A binder for this site had to cover a patch of hydrocarbon and aromatic side chains while coping with the acidic and polar groups around it. Burying nonpolar surface is generally favorable, but taking a charge out of water is costly unless a partner is waiting. The target was a response regulator receiver protein from Katanobacteria, possibly a single domain of it.

Target sequence: MTKKCILIIEDEPDILMLYKEFLAGAGFDVTTATNGEEGLTKIQEKKYDLILMDVMMPKVDGLGVLQTLKDAGKKIPTIVMLSNLSHDEAVKEALALGAKDYVIKSEVNPDQLLEKIKKYLD

Starting minibinder, 85 residues: MSRRRRYFRRYRELYDERVRRDGRRYDERRYRRVERIMEEILEMLDEEEQERVFKALERRKSADQFFIFLVLLLYILLFRRRRRR

Here is the predicted structure of the unmutated complex.
């Protein structure tokens, strides 16, 4: 049985590595990207079972990634926003652009996040 | 002078900055939770590990980043303890 593949797109290196370590320890195959441009490249190169993506990133931000994928006209992969930004317009825009869900990092504990991820992967 | 006091001072600085910027009231529940998490983490780490954690916490640019780092670290450390059994 192959491990599920998760891509995490997060520009803060310490937080990114902790999420990677936590999810890898939970049994997932985890790939990382540090900005939206790198994230887009990896999405184009490989199919991921789930993508966790921050909104606020330099260069191409998370909404920019979603817009790019929508404009390409291909099926949008399963993307869950994982961000501290809780502004209603950002949440609504991400969902309208095809994000599956929007999770606020400071309000969801790691085991709660894990339970949400398992549901999306079913 | 203790490492614990250094860690709490950094969190307080970031929290006070957030309150000044956003005008929000101080969240005592989260502050108490940060205190409990810090105590638990420090008990699981040796002196060298504690210094590395402190340096990483100093790089946090917001109270939310500080909190997220601590919660993630706590869960990772607890995960490792369960695996040793």
């Amino acid at each position: 049985m192959t491990k599920k593949c998760i891509l995490i797109i997060e520009d803060e290196p310490d937080i990114l590595m902790l999420y990677k370590e936590f999810l890898a320890g939970a049994g997932f195959d985890v790939t990382t990207a540090t900005n939206g441009e790198e994230g887009l490249t990896k999405i184009q190169e490989k199919k991921y079972d789930l993508i966790l993506m921050d909104v606020m990133m330099p260069k191409v931000d998370g909404l920019g990634v979603l817009q790019t994928l929508k404009d390409a006209g291909k099926k949008i992969p399963t993307i869950v926003m994982l961000s501290n930004l809780s502004h209603d317009e950002a949440v609504k825009e991400a969902l309208a652009l095809g994000a599956k869900d929007y999770v606020i990092k400071s309000e969801v504990n790691p085991d709660q996040l894990l339970e949400k991820i398992k549901k999306y992967l079913d | 002078m203790s490492r614990r006091r250094r860690y709490f001072r950094r969190y307080r600085e970031l929290y006070d900055e957030r309150v000044r910027r956003d005008g929000r009231r101080y969240d005592e529940r989260r502050y108490r939770r940060v205190e409990r998490i810090m105590e638990e983490i420090l008990e699981m780490l040796d002196e060298e590990e504690q210094e590395r954690v402190f340096k990483a916490l100093e790089r946090r640019k917001s109270a939310d980043q500080f909190f997220i780092f601590l919660v993630l670290l706590l869960y990772i450390l607890l995960f490792r303890r369960r695996r040793r059994r």

All structures and changes in binding described here were computed, and none was measured. Each design was built on, and compared with, the best one so far, called the reference.

In the starting design, the binder's fourth helix lay across the target's Ile15, Leu18, Tyr19, Phe22 and Pro110. The binder's Arg59 and Arg60 paired with the target's Asp14, and Arg60 also with Glu12.

The first replacement, F79Q, was predicted to strengthen binding. The binder's Phe79 had only leaned on the target's Phe22. Glutamine kept that contact, reached Gly25 and hydrogen-bonded to the Phe22 backbone, suggesting that this edge of the patch suited an amide. Although the binder's Arg30 lost its hydrogen bond to the target's Ser106 backbone, this design became the reference.

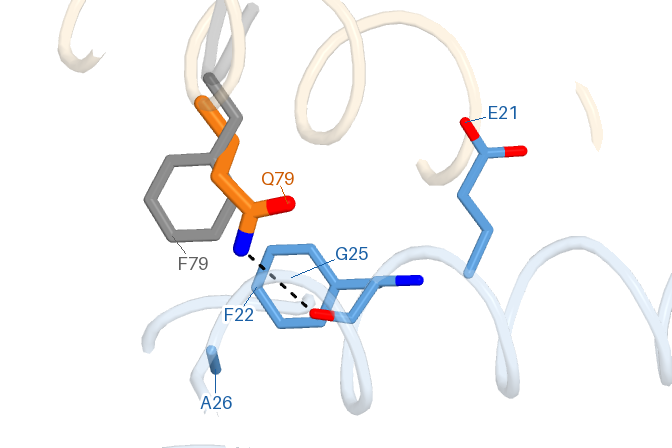
F79Q beside target Glu21, Phe22, Gly25 and Ala26, with the old side chain gray, the new one orange and target residues blue. The close-ups each come from a single predicted structure, whose polar contacts are dashed; a bond that most other predictions lack is treated as absent in the text.

With Y75F and I76F together, predicted binding was reduced. Removing the hydroxyl at binder position 75 cost a hydrogen bond to the target's Asn109. At 76, the bulkier ring kept target Leu18 and Glu21 but lost Phe22, and the binder's Arg80 no longer paired with Glu21. This design alone could not apportion the blame.

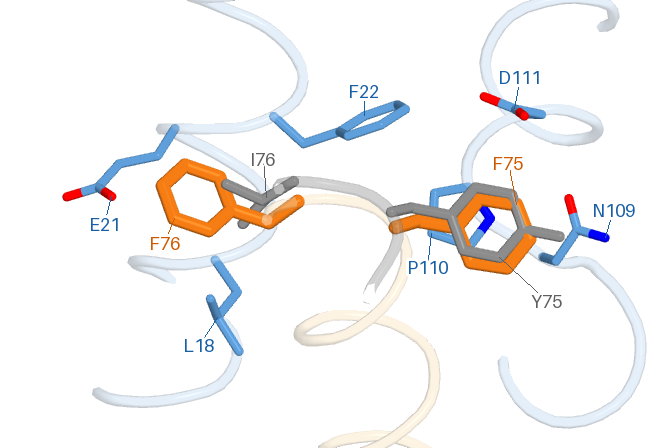
Y75F and I76F with target Leu18, Glu21, Phe22, Asn109 and Pro110.

F69V was predicted to be about neutral. Valine gave up the target's Asp14 but still touched Ile15 and Leu18, and the binder's Leu73 also came against Leu18. A smaller nonpolar group apparently sufficed, but the reference kept Phe69.

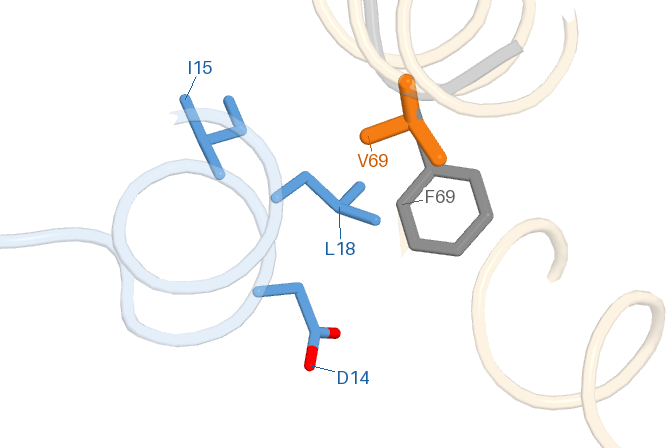
F69V with target Asp14, Ile15 and Leu18.

The F67T design was predicted to bind more weakly. The binder's Phe67 had only grazed the target's Ser106, and threonine made no lasting contact. So small a difference hardly explains the result, although threonine's lower helix propensity may have contributed.

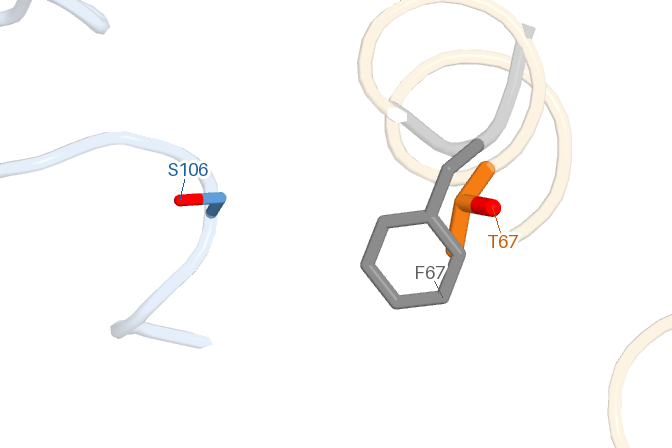
F67T near target Ser106.

Y75N was predicted to weaken binding. The binder's Tyr75 had spanned the target's Phe22, Asn109, Pro110 and Asp111, whereas the short asparagine reached only Phe22 and Pro110. New contacts from binder Arg30 and Val71 evidently did not compensate.

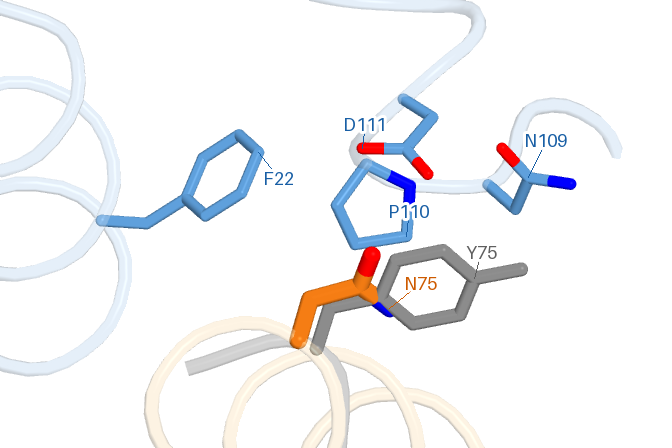
Y75N with target Phe22, Asn109, Pro110 and Asp111.

Combining R60H, F69N, Y75E and R83L was predicted to be strongly deleterious, and the binder could no longer be placed reliably. The replacements removed the arginine paired with target Glu12 and Asp14, both aromatic rings at 69 and 75, and the arginine bonded to the target's Gly25 backbone. Their separate effects were unknown.

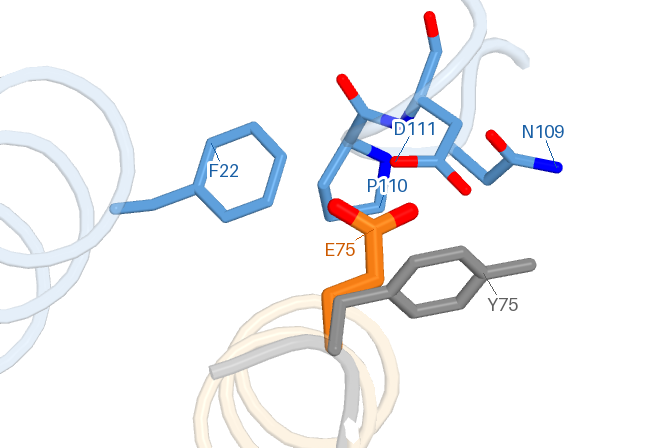
Y75E, laid onto the earlier design's pose, with target Phe22, Asn109, Pro110 and Asp111.

With Y75M, the modelled interface deteriorated sharply. Methionine still touched the target's Phe22, Pro110 and Asp111 but lost Asn109 entirely. A flexible chain may be a poor substitute for a flat ring here, though the contacts do not explain why it fared worse than asparagine.

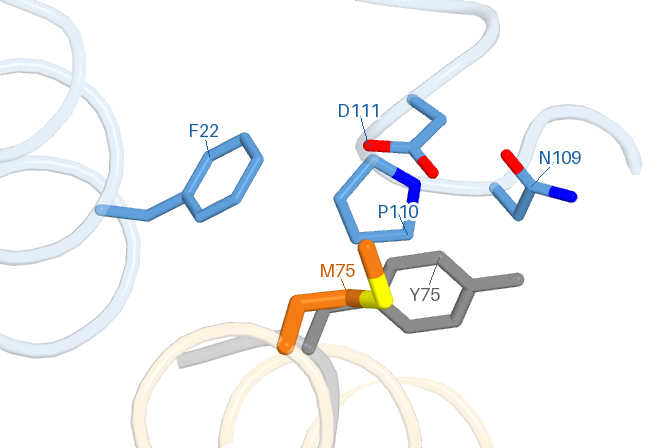
Y75M with target Phe22, Asn109, Pro110 and Asp111.

Y75K was predicted to weaken binding greatly. The binder adopted a different pose, in which the lysine formed a salt bridge with the target's Asp11 and made none of the tyrosine's contacts. A new ion pair is no sign of progress when the original fit is lost.

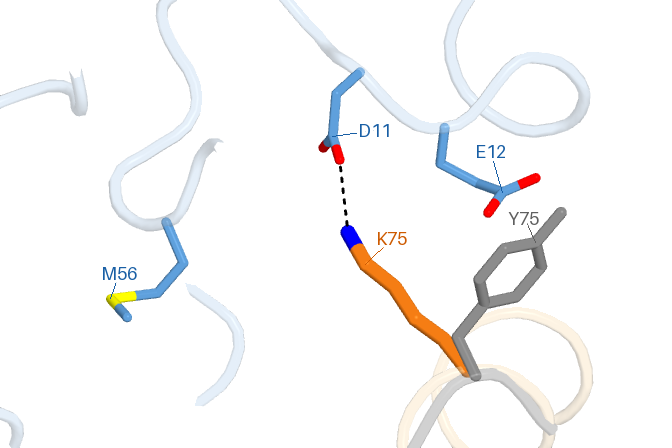
Y75K near target Asp11, Glu12 and Met56, with the old binder laid onto the new pose.

After L72G, predicted binding was greatly reduced, and no trustworthy pose emerged. The binder's Leu72 had sat among the target's Ile15, Leu18, Tyr19 and Pro110. Glycine has no side chain and tends to destabilize helices, so it probably both emptied the center of the interface and loosened its support.

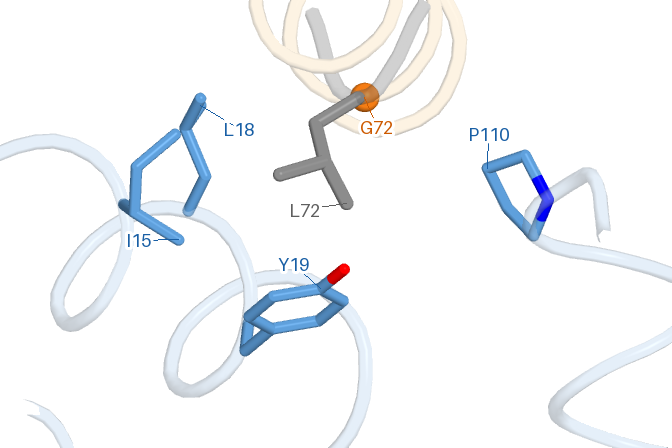
L72G with target Ile15, Leu18, Tyr19 and Pro110.

Y75F alone left predicted binding essentially unchanged, and the reference stood. Phenylalanine touched the same target residues as tyrosine, without the hydrogen bond to Asn109. The ring therefore seemed to matter more than the hydroxyl, which pointed to I76F as the likely liability in the earlier pair.

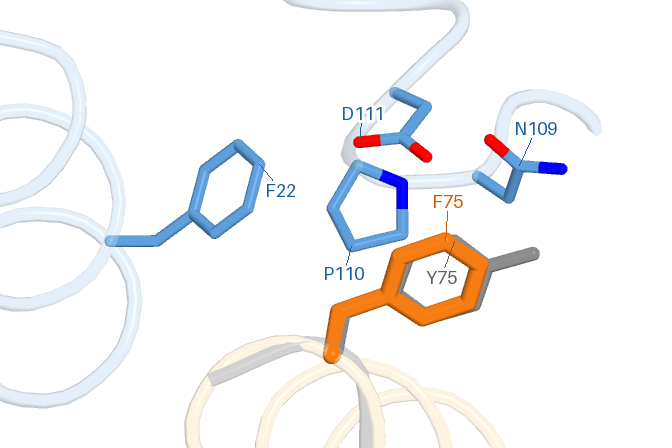
Y75F with target Phe22, Asn109, Pro110 and Asp111.

A design carrying R30Q, L72M, Y75F and R82L was predicted to bind far more weakly. Met72 traded the target's Ile15 for Phe22, and the binder's Ile68 slipped off Ser106. The faint contacts of binder Arg30 with Ser106 and Arg82 with Asp111 also vanished. Since Y75F alone was tolerated, suspicion fell on the other replacements, without singling one out.

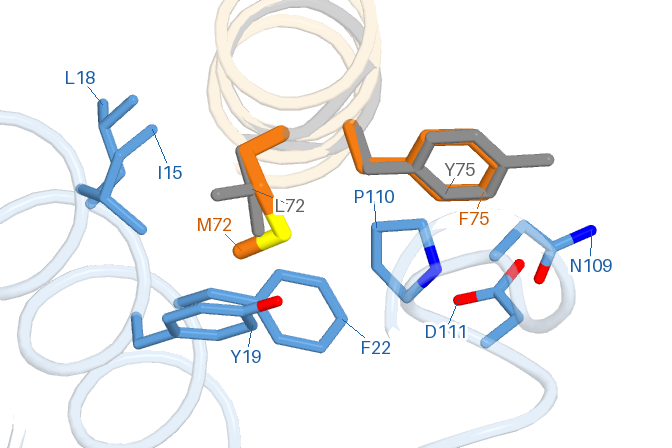
Y75F and L72M with target Ile15, Leu18, Tyr19, Phe22 and Pro110.

With I68V and L73V, the modelled interface improved. Val68 kept the target's Lys105 and Ser106 while releasing Ile15, and Val73 touched Leu18, which the leucine had not steadily done. The binder's Arg82 also gained a salt bridge to target Asp111. The smaller side chains may have let the helix settle better, and both entered the reference.

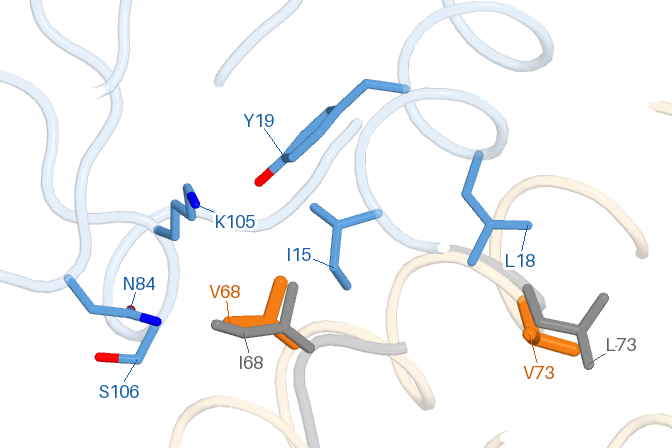
I68V and L73V with target Ile15, Leu18, Lys105 and Ser106.

Together, R36E, R60L, V71Q and I76V were predicted to strengthen binding greatly. Glu36, like the arginine before it, stayed clear of the target. Leu60 gave up the salt bridges and rested against target Glu12, Gln71 kept Asn109 but left Pro110, and Val76 kept Glu21 and Phe22 but left Leu18.

Elsewhere, the binder's Ala56, Asp64 and Gln65 gained contacts with the target's Asp14, Asn84 and Ile15, respectively. Binder Leu72 lost Ile15, Val73 lost Leu18, and Arg82 lost its salt bridge. This redistribution suggested a subtle reseating, for which no single replacement could be credited. All four were carried forward.

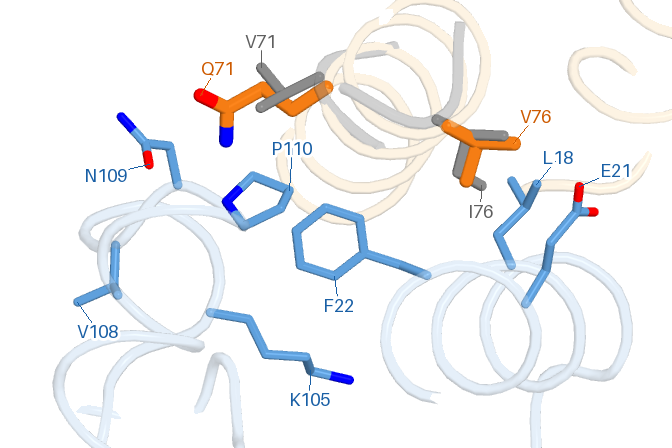
I76V and V71Q with target Leu18, Glu21, Phe22, Asn109 and Pro110.

R30A, F67E, F69E and V73E were jointly predicted to be very deleterious, leaving no dependable pose. Alanine could not supply Arg30's hydrogen bond to the target's Ser106 backbone, which the reference had regained. The glutamates replaced nonpolar groups near target Ser106, Asp14, Ile15 and Leu18, so charge burial and repulsion from Asp14 were plausible causes.

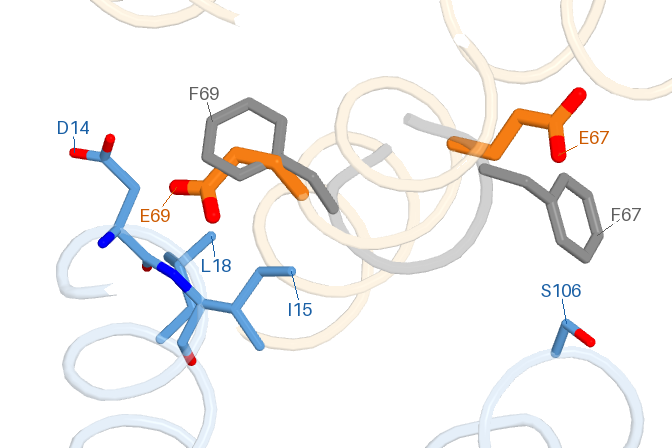
F69E and F67E, laid onto the earlier design's pose, with target Asp14, Ile15, Leu18 and Ser106.

Predicted binding fell steeply with V68I, Y75R, Q79I and R80K. Ile68 touched the same target residues as valine. Arg75 gained a salt bridge to target Asp111 but lost Asn109, Ile79 could not hydrogen-bond to the Phe22 backbone, and Lys80 only brushed Glu21, with which arginine had paired. The new ion pair apparently could not offset the combined losses.

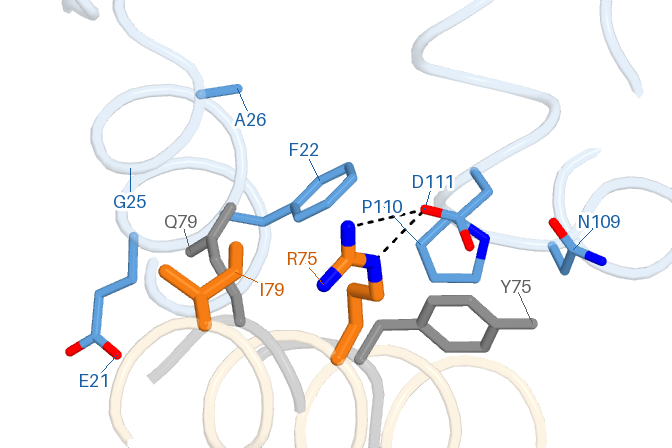
Y75R and Q79I with target Phe22, Gly25, Asn109, Pro110 and Asp111.

M1G with R85Q was predicted to weaken binding. Neither end of the binder steadily touched the target before or after, so the contacts offer no explanation.

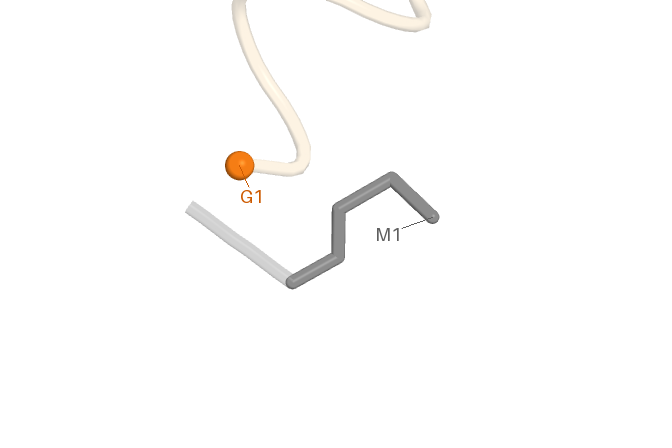
M1G, with the old binder laid onto the new pose and no target residue close enough to draw.

The design with Y75A and R81H was predicted to bind more weakly. Alanine retained the target's Phe22 and Pro110 but could not reach Asn109 or Asp111, while binder position 81 remained out of contact. Loss of the ring was the likelier cause, consistent with the single replacements at 75.

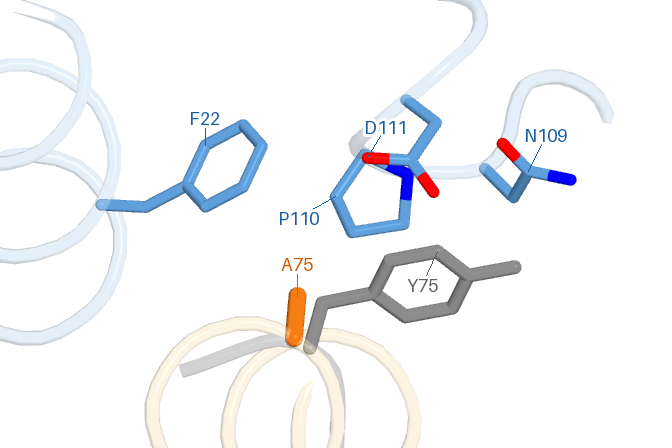
Y75A with target Phe22, Asn109, Pro110 and Asp111.

With E13A and K55E, the modelled interface deteriorated. Neither binder position held a target contact, but binder Arg30 lost its bond to the target's Ser106, while Val73 gained Leu18. Any effect was presumably indirect.

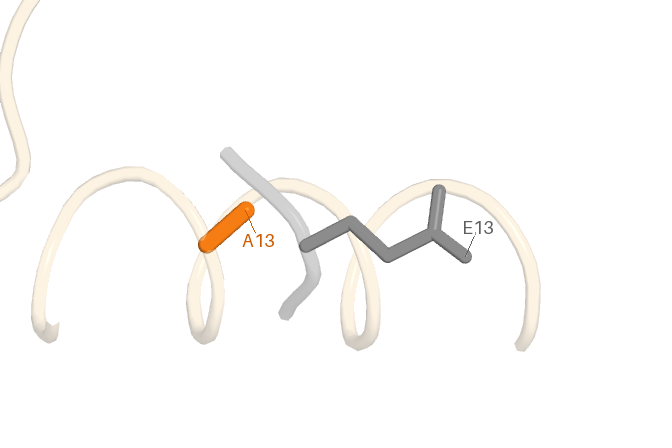
E13A, with the old binder laid onto the new pose and no target residue within drawing range.

S2M was predicted to be deleterious. Neither serine nor methionine at this binder position engaged the target, leaving the result unexplained.

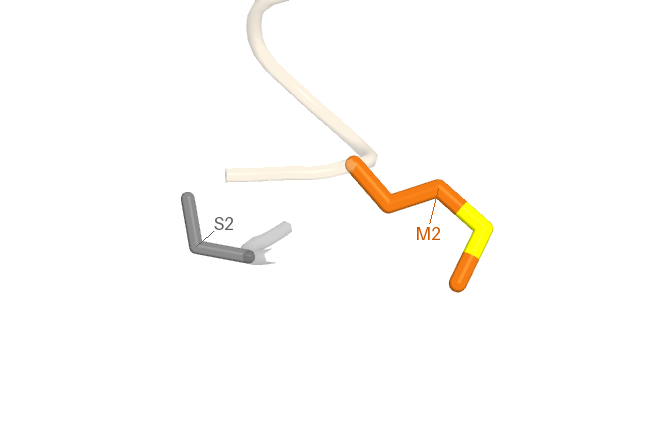
S2M, with the old binder laid onto the new pose and no target residue near enough to show.

The best design overall carried R36E, R60L, I68V, V71Q, L73V, I76V and F79Q. It had a confidently modelled interface and was predicted to bind far more tightly than the starting design.

Final sequence: MSRRRRYFRRYRELYDERVRRDGRRYDERRYRRVEEIMEEILEMLDEEEQERVFKALERLKSADQFFVFLQLVLYVLLQRRRRRR

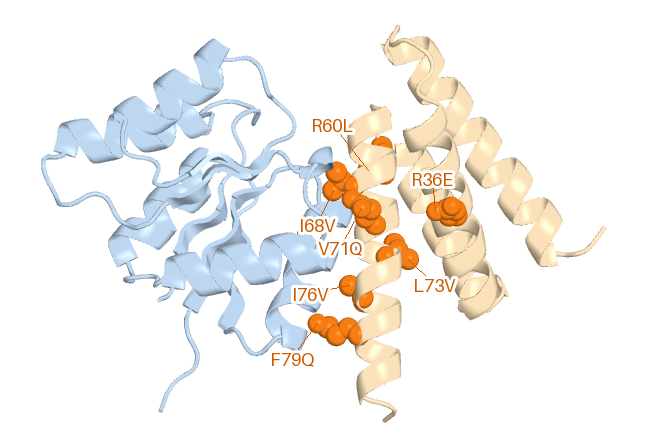
The whole final complex, with the target pale blue, the binder pale orange and the side chains that differ from the start as orange spheres.

For this target, the predictions favored a helix with leucine at binder position 72, against target Leu18, Tyr19 and Pro110, and an aromatic ring at 75, spanning Phe22, Asn109, Pro110 and Asp111. Tyrosine and phenylalanine served about equally there. Position 69 accepted either phenylalanine or valine over target Ile15 and Leu18, and phenylalanine was preferred to threonine at 67. Compact valines at 68, 73 and 76 accompanied improvements, though only in combinations.

At the rim, the predictions favored glutamine at 79, bonded to the target's Phe22 backbone. The best design also kept binder Arg59 and Arg80 paired with target Asp14 and Glu21, and Arg30 bonded to the Ser106 backbone, while the salt bridges of Arg60 appeared dispensable. The predictions argued against glycine at 72, nonaromatic residues at 75, probably a bulky ring at 76, and clustered acidic residues on the helix's nonpolar face.